Side-chain replacements in a minibinder against a Bombilactobacillus ADP-ribose pyrophosphatase

The binder covers a surface of Bombilactobacillus ADP-ribose pyrophosphatase formed by several strands and their adjoining loops and helices, where hydrophobic side chains lie among basic residues and exposed backbone. All structures and binding changes described here come from computational prediction, not measurement.

Target sequence: MEIKEKFLNKKRIYSGKIINLDVEQVQLPNQRVAHREVVHHHGAVGILAIVQQRLLLVEQWREPLRQRTLEIPAGKIDPGETDPHAVAIRELNEETGLQADKLIKWGGFFSTPGFSDEYLTLFYAPQVQAVSQKRPLDEDEFLNIKYLTWEQVQQQIKAGTICDAKTLLAVQIWQNHLLQGSRS

Starting binder sequence: GDGDDEEQEARNRAAAKRFMRALLSGDTARVAAMLAQAESDGNDDLFDRMFHLYIIHESNPPRVRAELAQ

In silico complex, binder last:
Amino acid sequence: MEIKEKFLNKKRIYSGKIINLDVEQVQLPNQRVAHREVVHHHGAVGILAIVQQRLLLVEQWREPLRQRTLEIPAGKIDPGETDPHAVAIRELNEETGLQADKLIKWGGFFSTPGFSDEYLTLFYAPQVQAVSQKRPLDEDEFLNIKYLTWEQVQQQIKAGTICDAKTLLAVQIWQNHLLQGSRS
Amino acid sequence: GDGDDEEQEARNRAAAKRFMRALLSGDTARVAAMLAQAESDGNDDLFDRMFHLYIIHESNPPRVRAELAQ
């Protein structure tokens, strides 16, 4: 069964600081024309760090959810940035004042491919230490640093405070590759 | 209210300063006791603040830690 759609044209609806919204026309395999709402995003990085058996998280307000969340340190890739590894180093420093001598790329994923091309690259930091000079957060960023045990993380998942895909994936990576044996 | 939250934050800042002095003096028993007490009290904000300071301090080599204690 043919499933490929043929791009015909697009119209830019909104150009923002973080996203661009297009409406595309595509030709379906049955020759009919459909519209596709597409959000373009430069991507993001996330950092999984376990510090003395505790997951490094940041607490922040997420306006789209109108709640506080606990998430692994993360940041957007700015226009012109082509190295997610360098972005991860910068974001870890800015959000926590920590640095990692080694960042291991785990891989990545598309966060919502049904309407966006946002790709998140996930890194593992096996060790972290203080930086000599912490870079400042952006003026509109307010974060609290948290260090949660496995059990505390499970409680926050049940409470809905840990609720985003990258942090849930990081928790599964922690369980499957860094923890051995039963932890309740 | 807001005044109670400000008082709790002030107490947490004062406790974090005492913790930093214990770190800089090398009093490892007191450092461990203060972390355990904050955890036992359920004062998560203070615990995370002190634990973050502890991680920063432990990241420095012993020579640098001695210099910072001056």

The 70-residue binder initially meets the target mainly through helix 3, from Asp45 to Ser59, with one further contact from Glu39 in helix 2. Each variant is built on, and compared with, the best design so far, and its replacements are carried forward only where stated. All replacements are in the binder.

Variant 1. E39R, F51V and Y54W are made together. Binder Glu39 forms a salt bridge with target Arg54; in helix 3, Phe51 lies against target Gln52, Arg54 and Tyr147, and Tyr54 grazes target Gln52. The predicted verdict is a large loss. No reliable binding pose emerges. Placing arginine opposite arginine and shrinking an aromatic contact are both plausible causes, but the three effects cannot be separated.

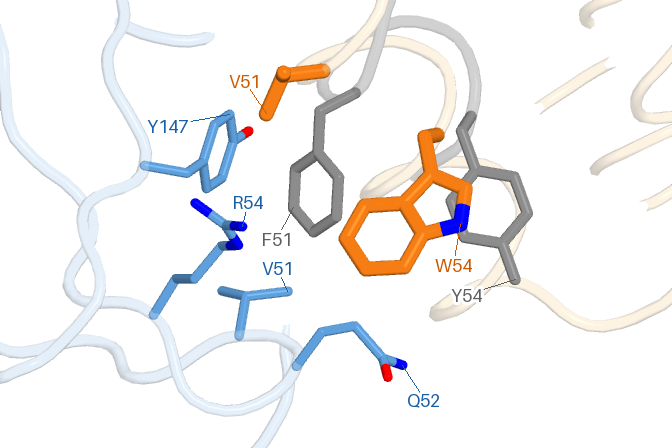
F51V and Y54W near target Val51, Gln52, Arg54 and Tyr147, with old side chains gray, new ones orange and target residues blue. The close-ups each come from a single predicted structure, whose polar contacts are dashed; the text counts only contacts that most of the models share.

Variant 2. I55E replaces a helix 3 isoleucine that rests on target Val51 and Gln52. If this replacement is made, binding is predicted to be much poorer. The binder can no longer be placed with confidence. A carboxylate beside a valine would probably give up water without gaining a charged partner.

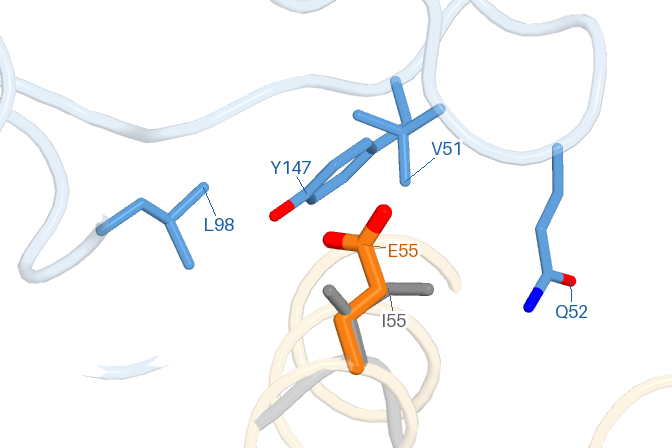
I55E laid onto the earlier design's pose, with target Val51, Gln52, Leu98 and Tyr147.

Variant 3. I55S puts a small polar residue at the same contact with target Val51 and Gln52. Once it is adopted, the binder is expected to bind more loosely, though the drop is smaller than with glutamate. The pose is again uncertain. Together, the two results suggest that losing hydrophobic bulk here is costly and that adding a charge compounds the cost.

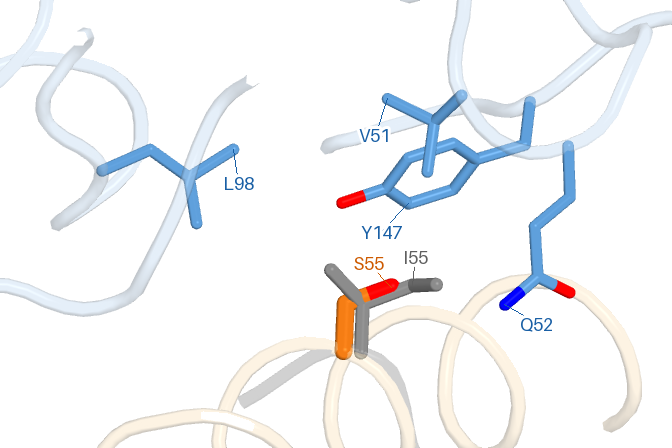
I55S with target Val51, Gln52, Leu98 and Tyr147.

Variant 4. H52D alters the middle of helix 3, where His52 hydrogen-bonds to target Tyr147 and the backbone of Thr96 while nestling against Leu98, Ile145 and Tyr147. The computed verdict is a loss. No dependable pose is found. Aspartate can accept hydrogen bonds, but it normally donates none and has no ring, so it probably cannot fill both of the histidine's roles.

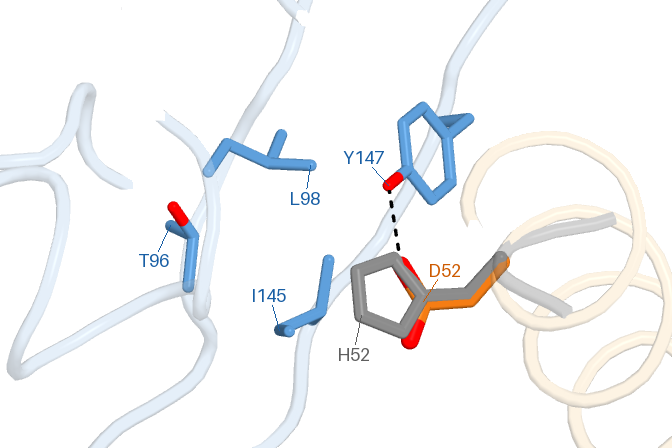
H52D with target Thr96, Leu98, Ile145 and Tyr147.

Variant 5. H52F exchanges the same histidine, with its hydrogen bonds to target Thr96 and Tyr147, for a nonpolar ring. With this replacement, predicted binding is much poorer. The complex has no well-defined arrangement. Phenylalanine is somewhat larger and cannot make those hydrogen bonds, which suggests that a ring alone does not satisfy the site.

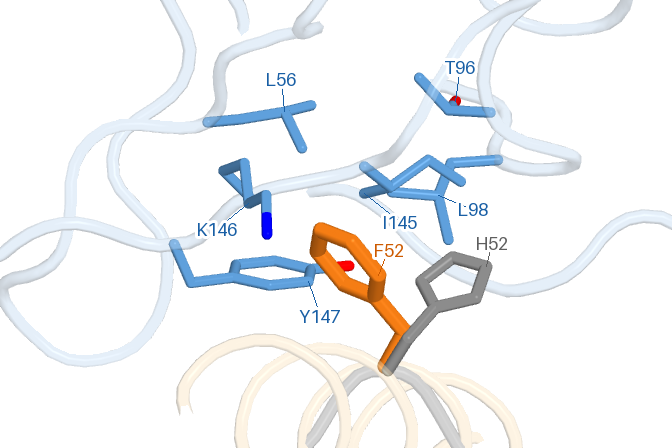
H52F laid onto the earlier design's pose, with target Thr96, Leu98, Ile145 and Tyr147 among the residues drawn.

Variant 6. E39H replaces the helix 2 glutamate that pairs with target Arg54. The resulting binder is expected to hold the target more loosely. Its placement becomes unreliable. A mostly neutral histidine cannot reproduce the salt bridge, so the charge pair probably helps to anchor the binder.

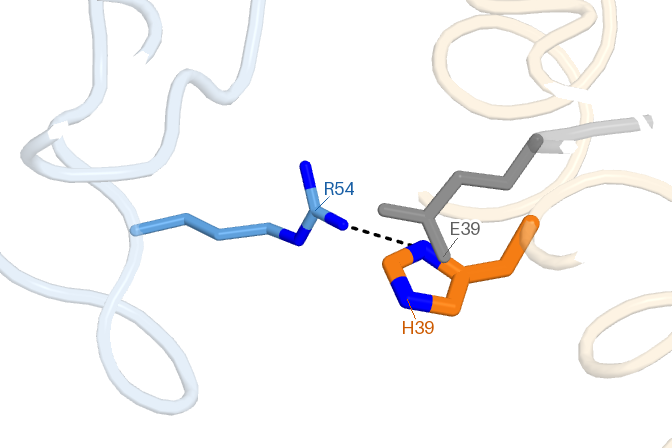
E39H with target Arg54.

Variant 7. D45F, F47M and D48E change the early part of helix 3. Asp45 and Asp48 both form salt bridges with target Lys146; Asp48 also presses against that lysine and hydrogen-bonds to the backbone of Tyr147, while Phe47 lies on target Arg54. The predicted verdict is a large loss. No trustworthy pose remains. The variant removes a charge, removes a ring and lengthens a hydrogen-bonding side chain, and any of these could be responsible.

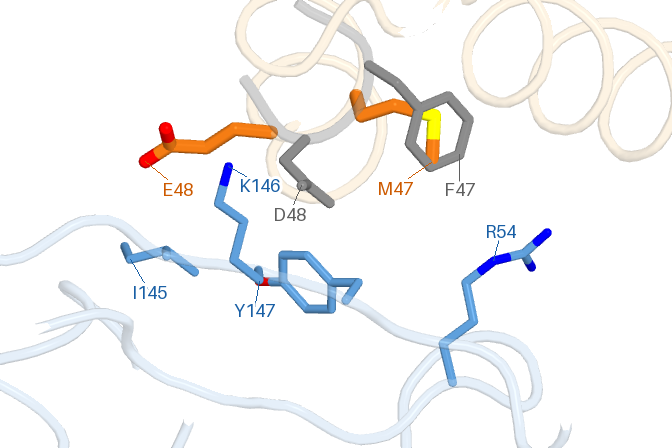
D48E and F47M with target Arg54, Ile145, Lys146 and Tyr147.

Variant 8. D45E and D48E lengthen the two partners of target Lys146, and F51L replaces the ring that meets target Gln52, Arg54 and Tyr147. If these replacements are made, modelled binding is much poorer. The docking is unresolved. Both negative charges are retained, so the cause is more likely side-chain length or shape, although no single position is implicated.

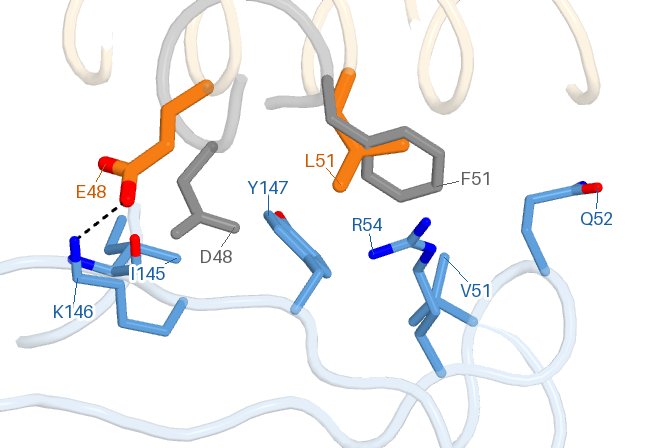
F51L and D48E with target Val51, Gln52, Arg54, Lys146 and Tyr147 among the residues drawn.

Variant 9. T28S in helix 2, D44L in helix 3 and N60H in the following loop replace residues with no persistent target contact. Once they are adopted, the binder is predicted to bind more tightly, and this becomes the best design so far. Leu44 brushes target Gln152, while Ser28 and His60 make no lasting contact. These contacts do not explain the gain, and no one replacement can be credited.

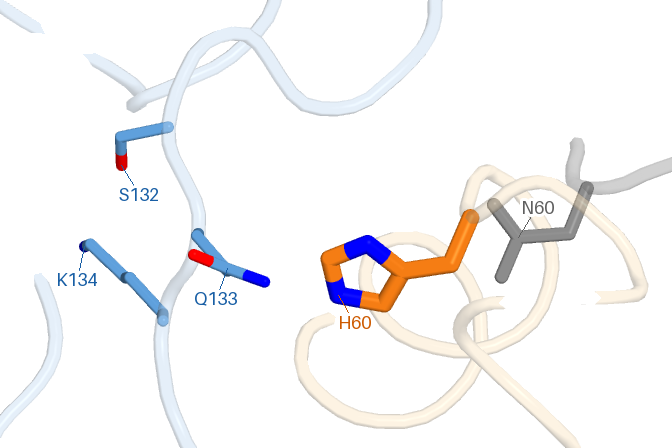
N60H with target Ser132, Gln133 and Lys134.

Variant 10. H52F is now made in this updated design, where His52 still hydrogen-bonds to target Thr96 and Tyr147 and sits against Leu98 and Ile145. The computed verdict is a large loss. As in variant 5, no credible pose is obtained. The apparent need for the histidine's size and polarity therefore holds in both backgrounds.

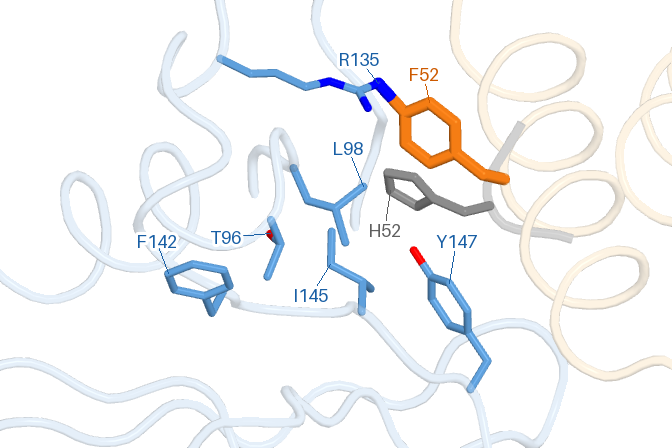
H52F with target Thr96, Leu98, Ile145 and Tyr147 among the residues drawn.

Variant 11. D48E is made alone, adding a methylene to the aspartate that pairs with target Lys146 and bonds to the Tyr147 backbone. With this change, binding is predicted to be much poorer. The binder finds no settled position. Because the charge is unchanged, the longer side chain probably fits badly so close to the target strand. This replacement could by itself account for variants 7 and 8, leaving their other replacements unjudged.

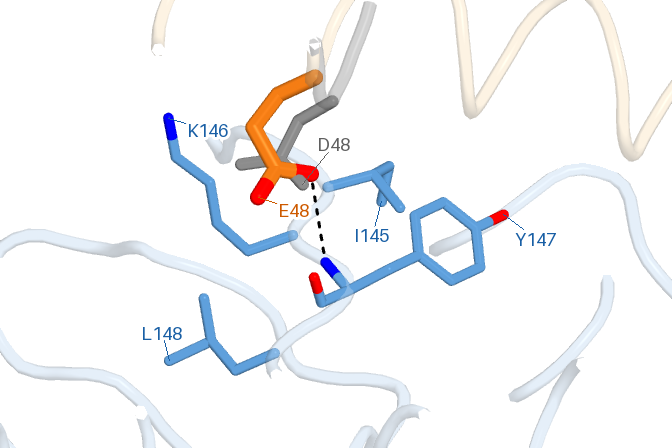
D48E with target Ile145, Lys146, Tyr147 and Leu148.

Variant 12. D48S substitutes a short, neutral side chain for the same aspartate facing target Lys146 and Tyr147. The binder is then expected to bind more tightly, and Ser48 joins the best design so far. Serine gives up the salt bridge but keeps both the packing against Lys146 and the hydrogen bond to the Tyr147 backbone. Taken with D48E, this suggests that a compact hydrogen-bonding group matters more than charge, perhaps because binder Asp45 already pairs with the lysine.

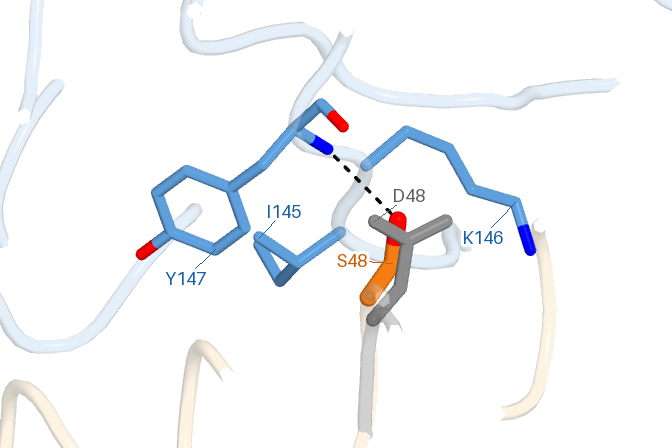
D48S with target Ile145, Lys146 and Tyr147.

Variant 13. S48Q, F51L and I55V run along helix 3. In the current design, Ser48 meets target Lys146 and the Tyr147 backbone, Phe51 covers target Val51, Gln52, Arg54 and Tyr147, and Ile55 contacts target Val51. The predicted verdict is a large loss. No pose can be assigned with assurance. Glutamine is about as long as glutamate and may share its poor fit, but the two smaller hydrophobic residues could also contribute.

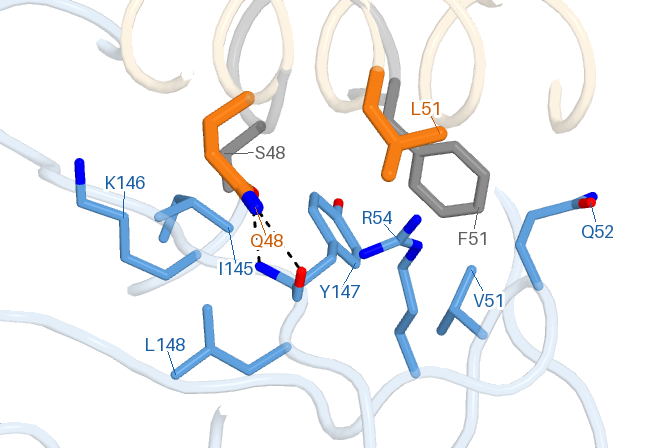
S48Q and F51L with target Val51, Gln52, Arg54, Lys146 and Tyr147 among the residues drawn.

Variant 14. H52Y places a ring bearing a hydroxyl where histidine links target Thr96 and Tyr147 beside Leu98 and Ile145. If it is made, computed binding is much poorer. The pose is indeterminate. Tyrosine can form hydrogen bonds, but its hydroxyl lies well beyond the histidine nitrogens. The results with aspartate, phenylalanine and tyrosine all point to a need for a compact ring with precisely placed polar atoms.

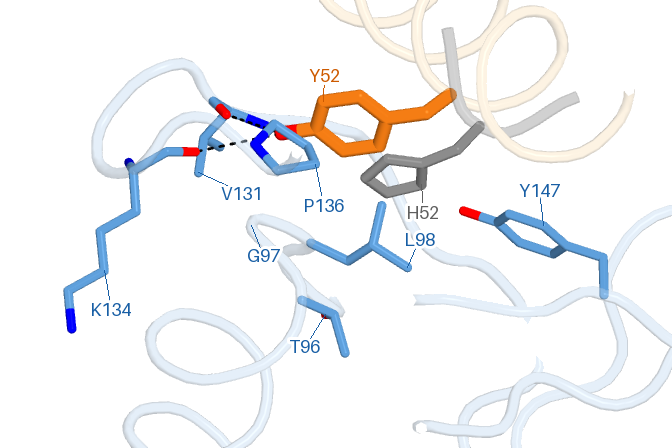
H52Y with target Thr96, Gly97, Leu98 and Tyr147 among the residues drawn.

Variant 15. L44K replaces the leucine near the start of helix 3, which in the current design rests on target Gln152. With lysine, the binder is predicted to bind far more loosely. Lys44 only skims target Lys146 and Gln156. Binder Ser48 loses its backbone hydrogen bond and Phe51 its contact with target Val51, although Ile55 regains target Gln52. Repulsion from Lys146 may unseat this end of the helix.

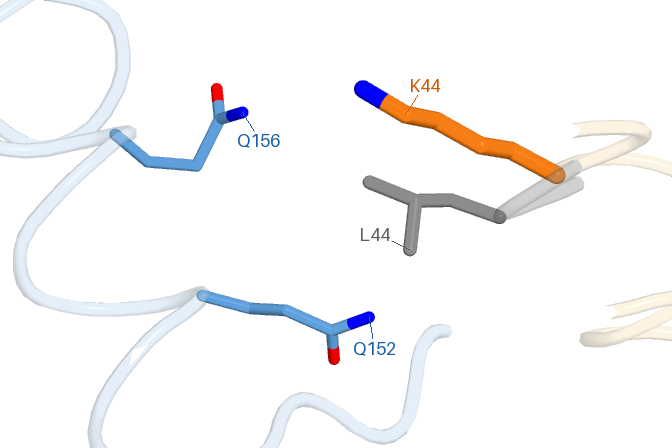
L44K with target Gln152 and Gln156.

Variant 16. F51R replaces the ring lying across target Val51, Gln52, Arg54 and Tyr147. The modelled verdict is a large loss. No convincing complex results. Arginine removes hydrophobic surface and brings a positive charge near target Arg54, and both effects are probably unfavorable.

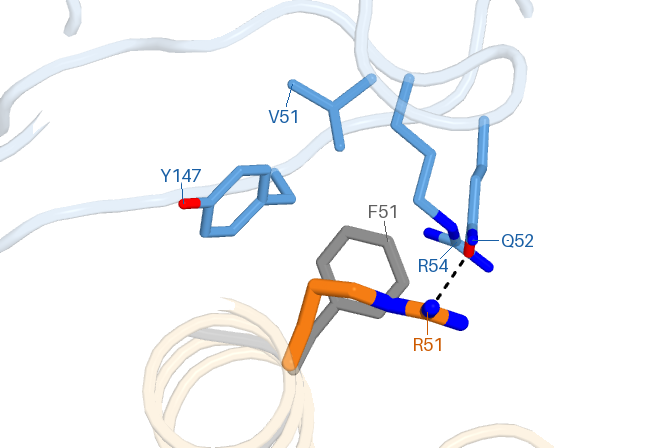
F51R with target Val51, Gln52, Arg54 and Tyr147.

Variant 17. E39W and F47Q replace the binder's salt bridge and one of its aromatic contacts with target Arg54, and I55L alters the contact with target Val51. If all three are made, binding is expected to be poorer. The pose shifts: Trp39 lies on target Arg54, Gln47 hydrogen-bonds to Gln152 and the Tyr147 backbone, and Leu55 touches Val51 and Tyr147. Binder Leu44 gains target Gln156, but His52 loses its bond to the Thr96 backbone and Ser59 loses Gln129. The new contacts apparently do not repay those lost, though the responsible replacement is unknown.

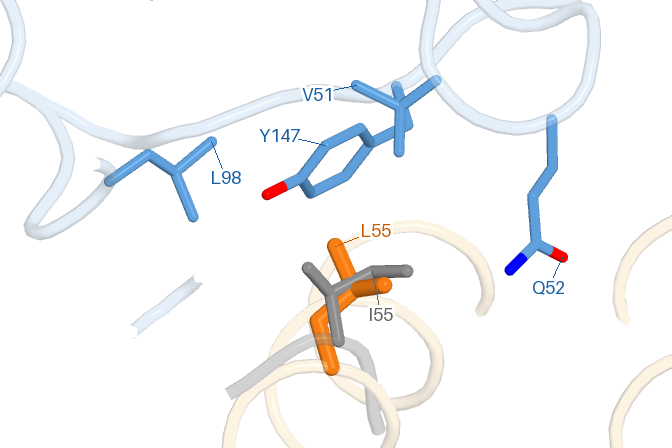
I55L with target Val51, Gln52, Leu98 and Tyr147.

Variant 18. E67L replaces a helix 4 glutamate that has no regular contact with the target. Once it is adopted, the binder is predicted to bind more tightly, and the replacement is kept. The pose shifts, and Leu67 settles against target Leu137, Asp138, Glu139 and Phe142. Binder Arg13 gains salt bridges to target Glu139 and Asp140, and Arg49 reaches Leu143, while Phe51 leaves target Arg54 and Ser59 leaves Gln129. Glutamate was probably repelled by this acidic stretch, whereas leucine can cover its hydrophobic side chains.

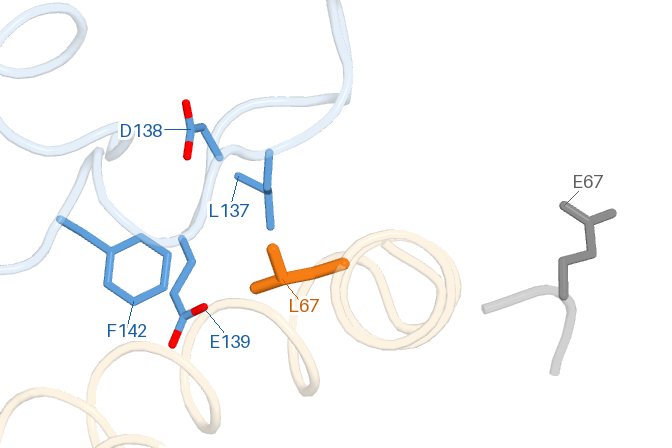
E67L, with the old binder laid onto the new pose, beside target Leu137, Asp138, Glu139 and Phe142.

Variant 18 is the best design overall and carries T28S, D44L, D48S, N60H and E67L. Its modelled interface is confident, and its predicted binding is much better than that of the starting design.

Final binder sequence: GDGDDEEQEARNRAAAKRFMRALLSGDSARVAAMLAQAESDGNLDLFSRMFHLYIIHESHPPRVRALLAQ

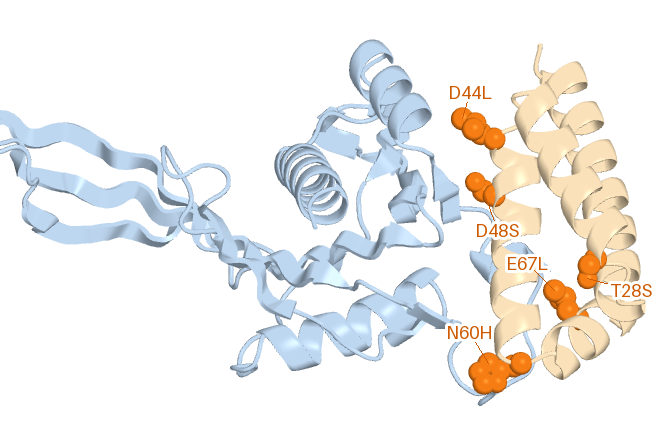
The final complex, with the target pale blue, the binder pale orange and side chains that differ from the start as orange spheres.

The predictions favor an interface centered on helix 3. Binder position 52 prefers histidine, which bonds to target Thr96 and Tyr147 within a hydrophobic site. Position 48 prefers a short hydrogen-bonding residue against the Tyr147 backbone, with serine ahead of aspartate. Hydrophobic Phe51 and Ile55 suit the patch around target Val51, and glutamate at position 39 suits target Arg54. Binder Asp45 and Phe47 keep their contacts with target Lys146 and Arg54, but neither is tested alone.

The predictions also favor leucine at position 67, which extends the interface over target Leu137 to Phe142 and is accompanied by salt bridges from binder Arg13. In that pose, binder His60 and Arg63 hydrogen-bond to the target backbone around Val131, although their individual contributions are untested. The computed results argue against replacing His52 with aspartate or a larger ring, lengthening the side chain at 48, putting polar or charged residues at 55, and placing positive charge at 44 or 51, near the target's own Lys146 and Arg54.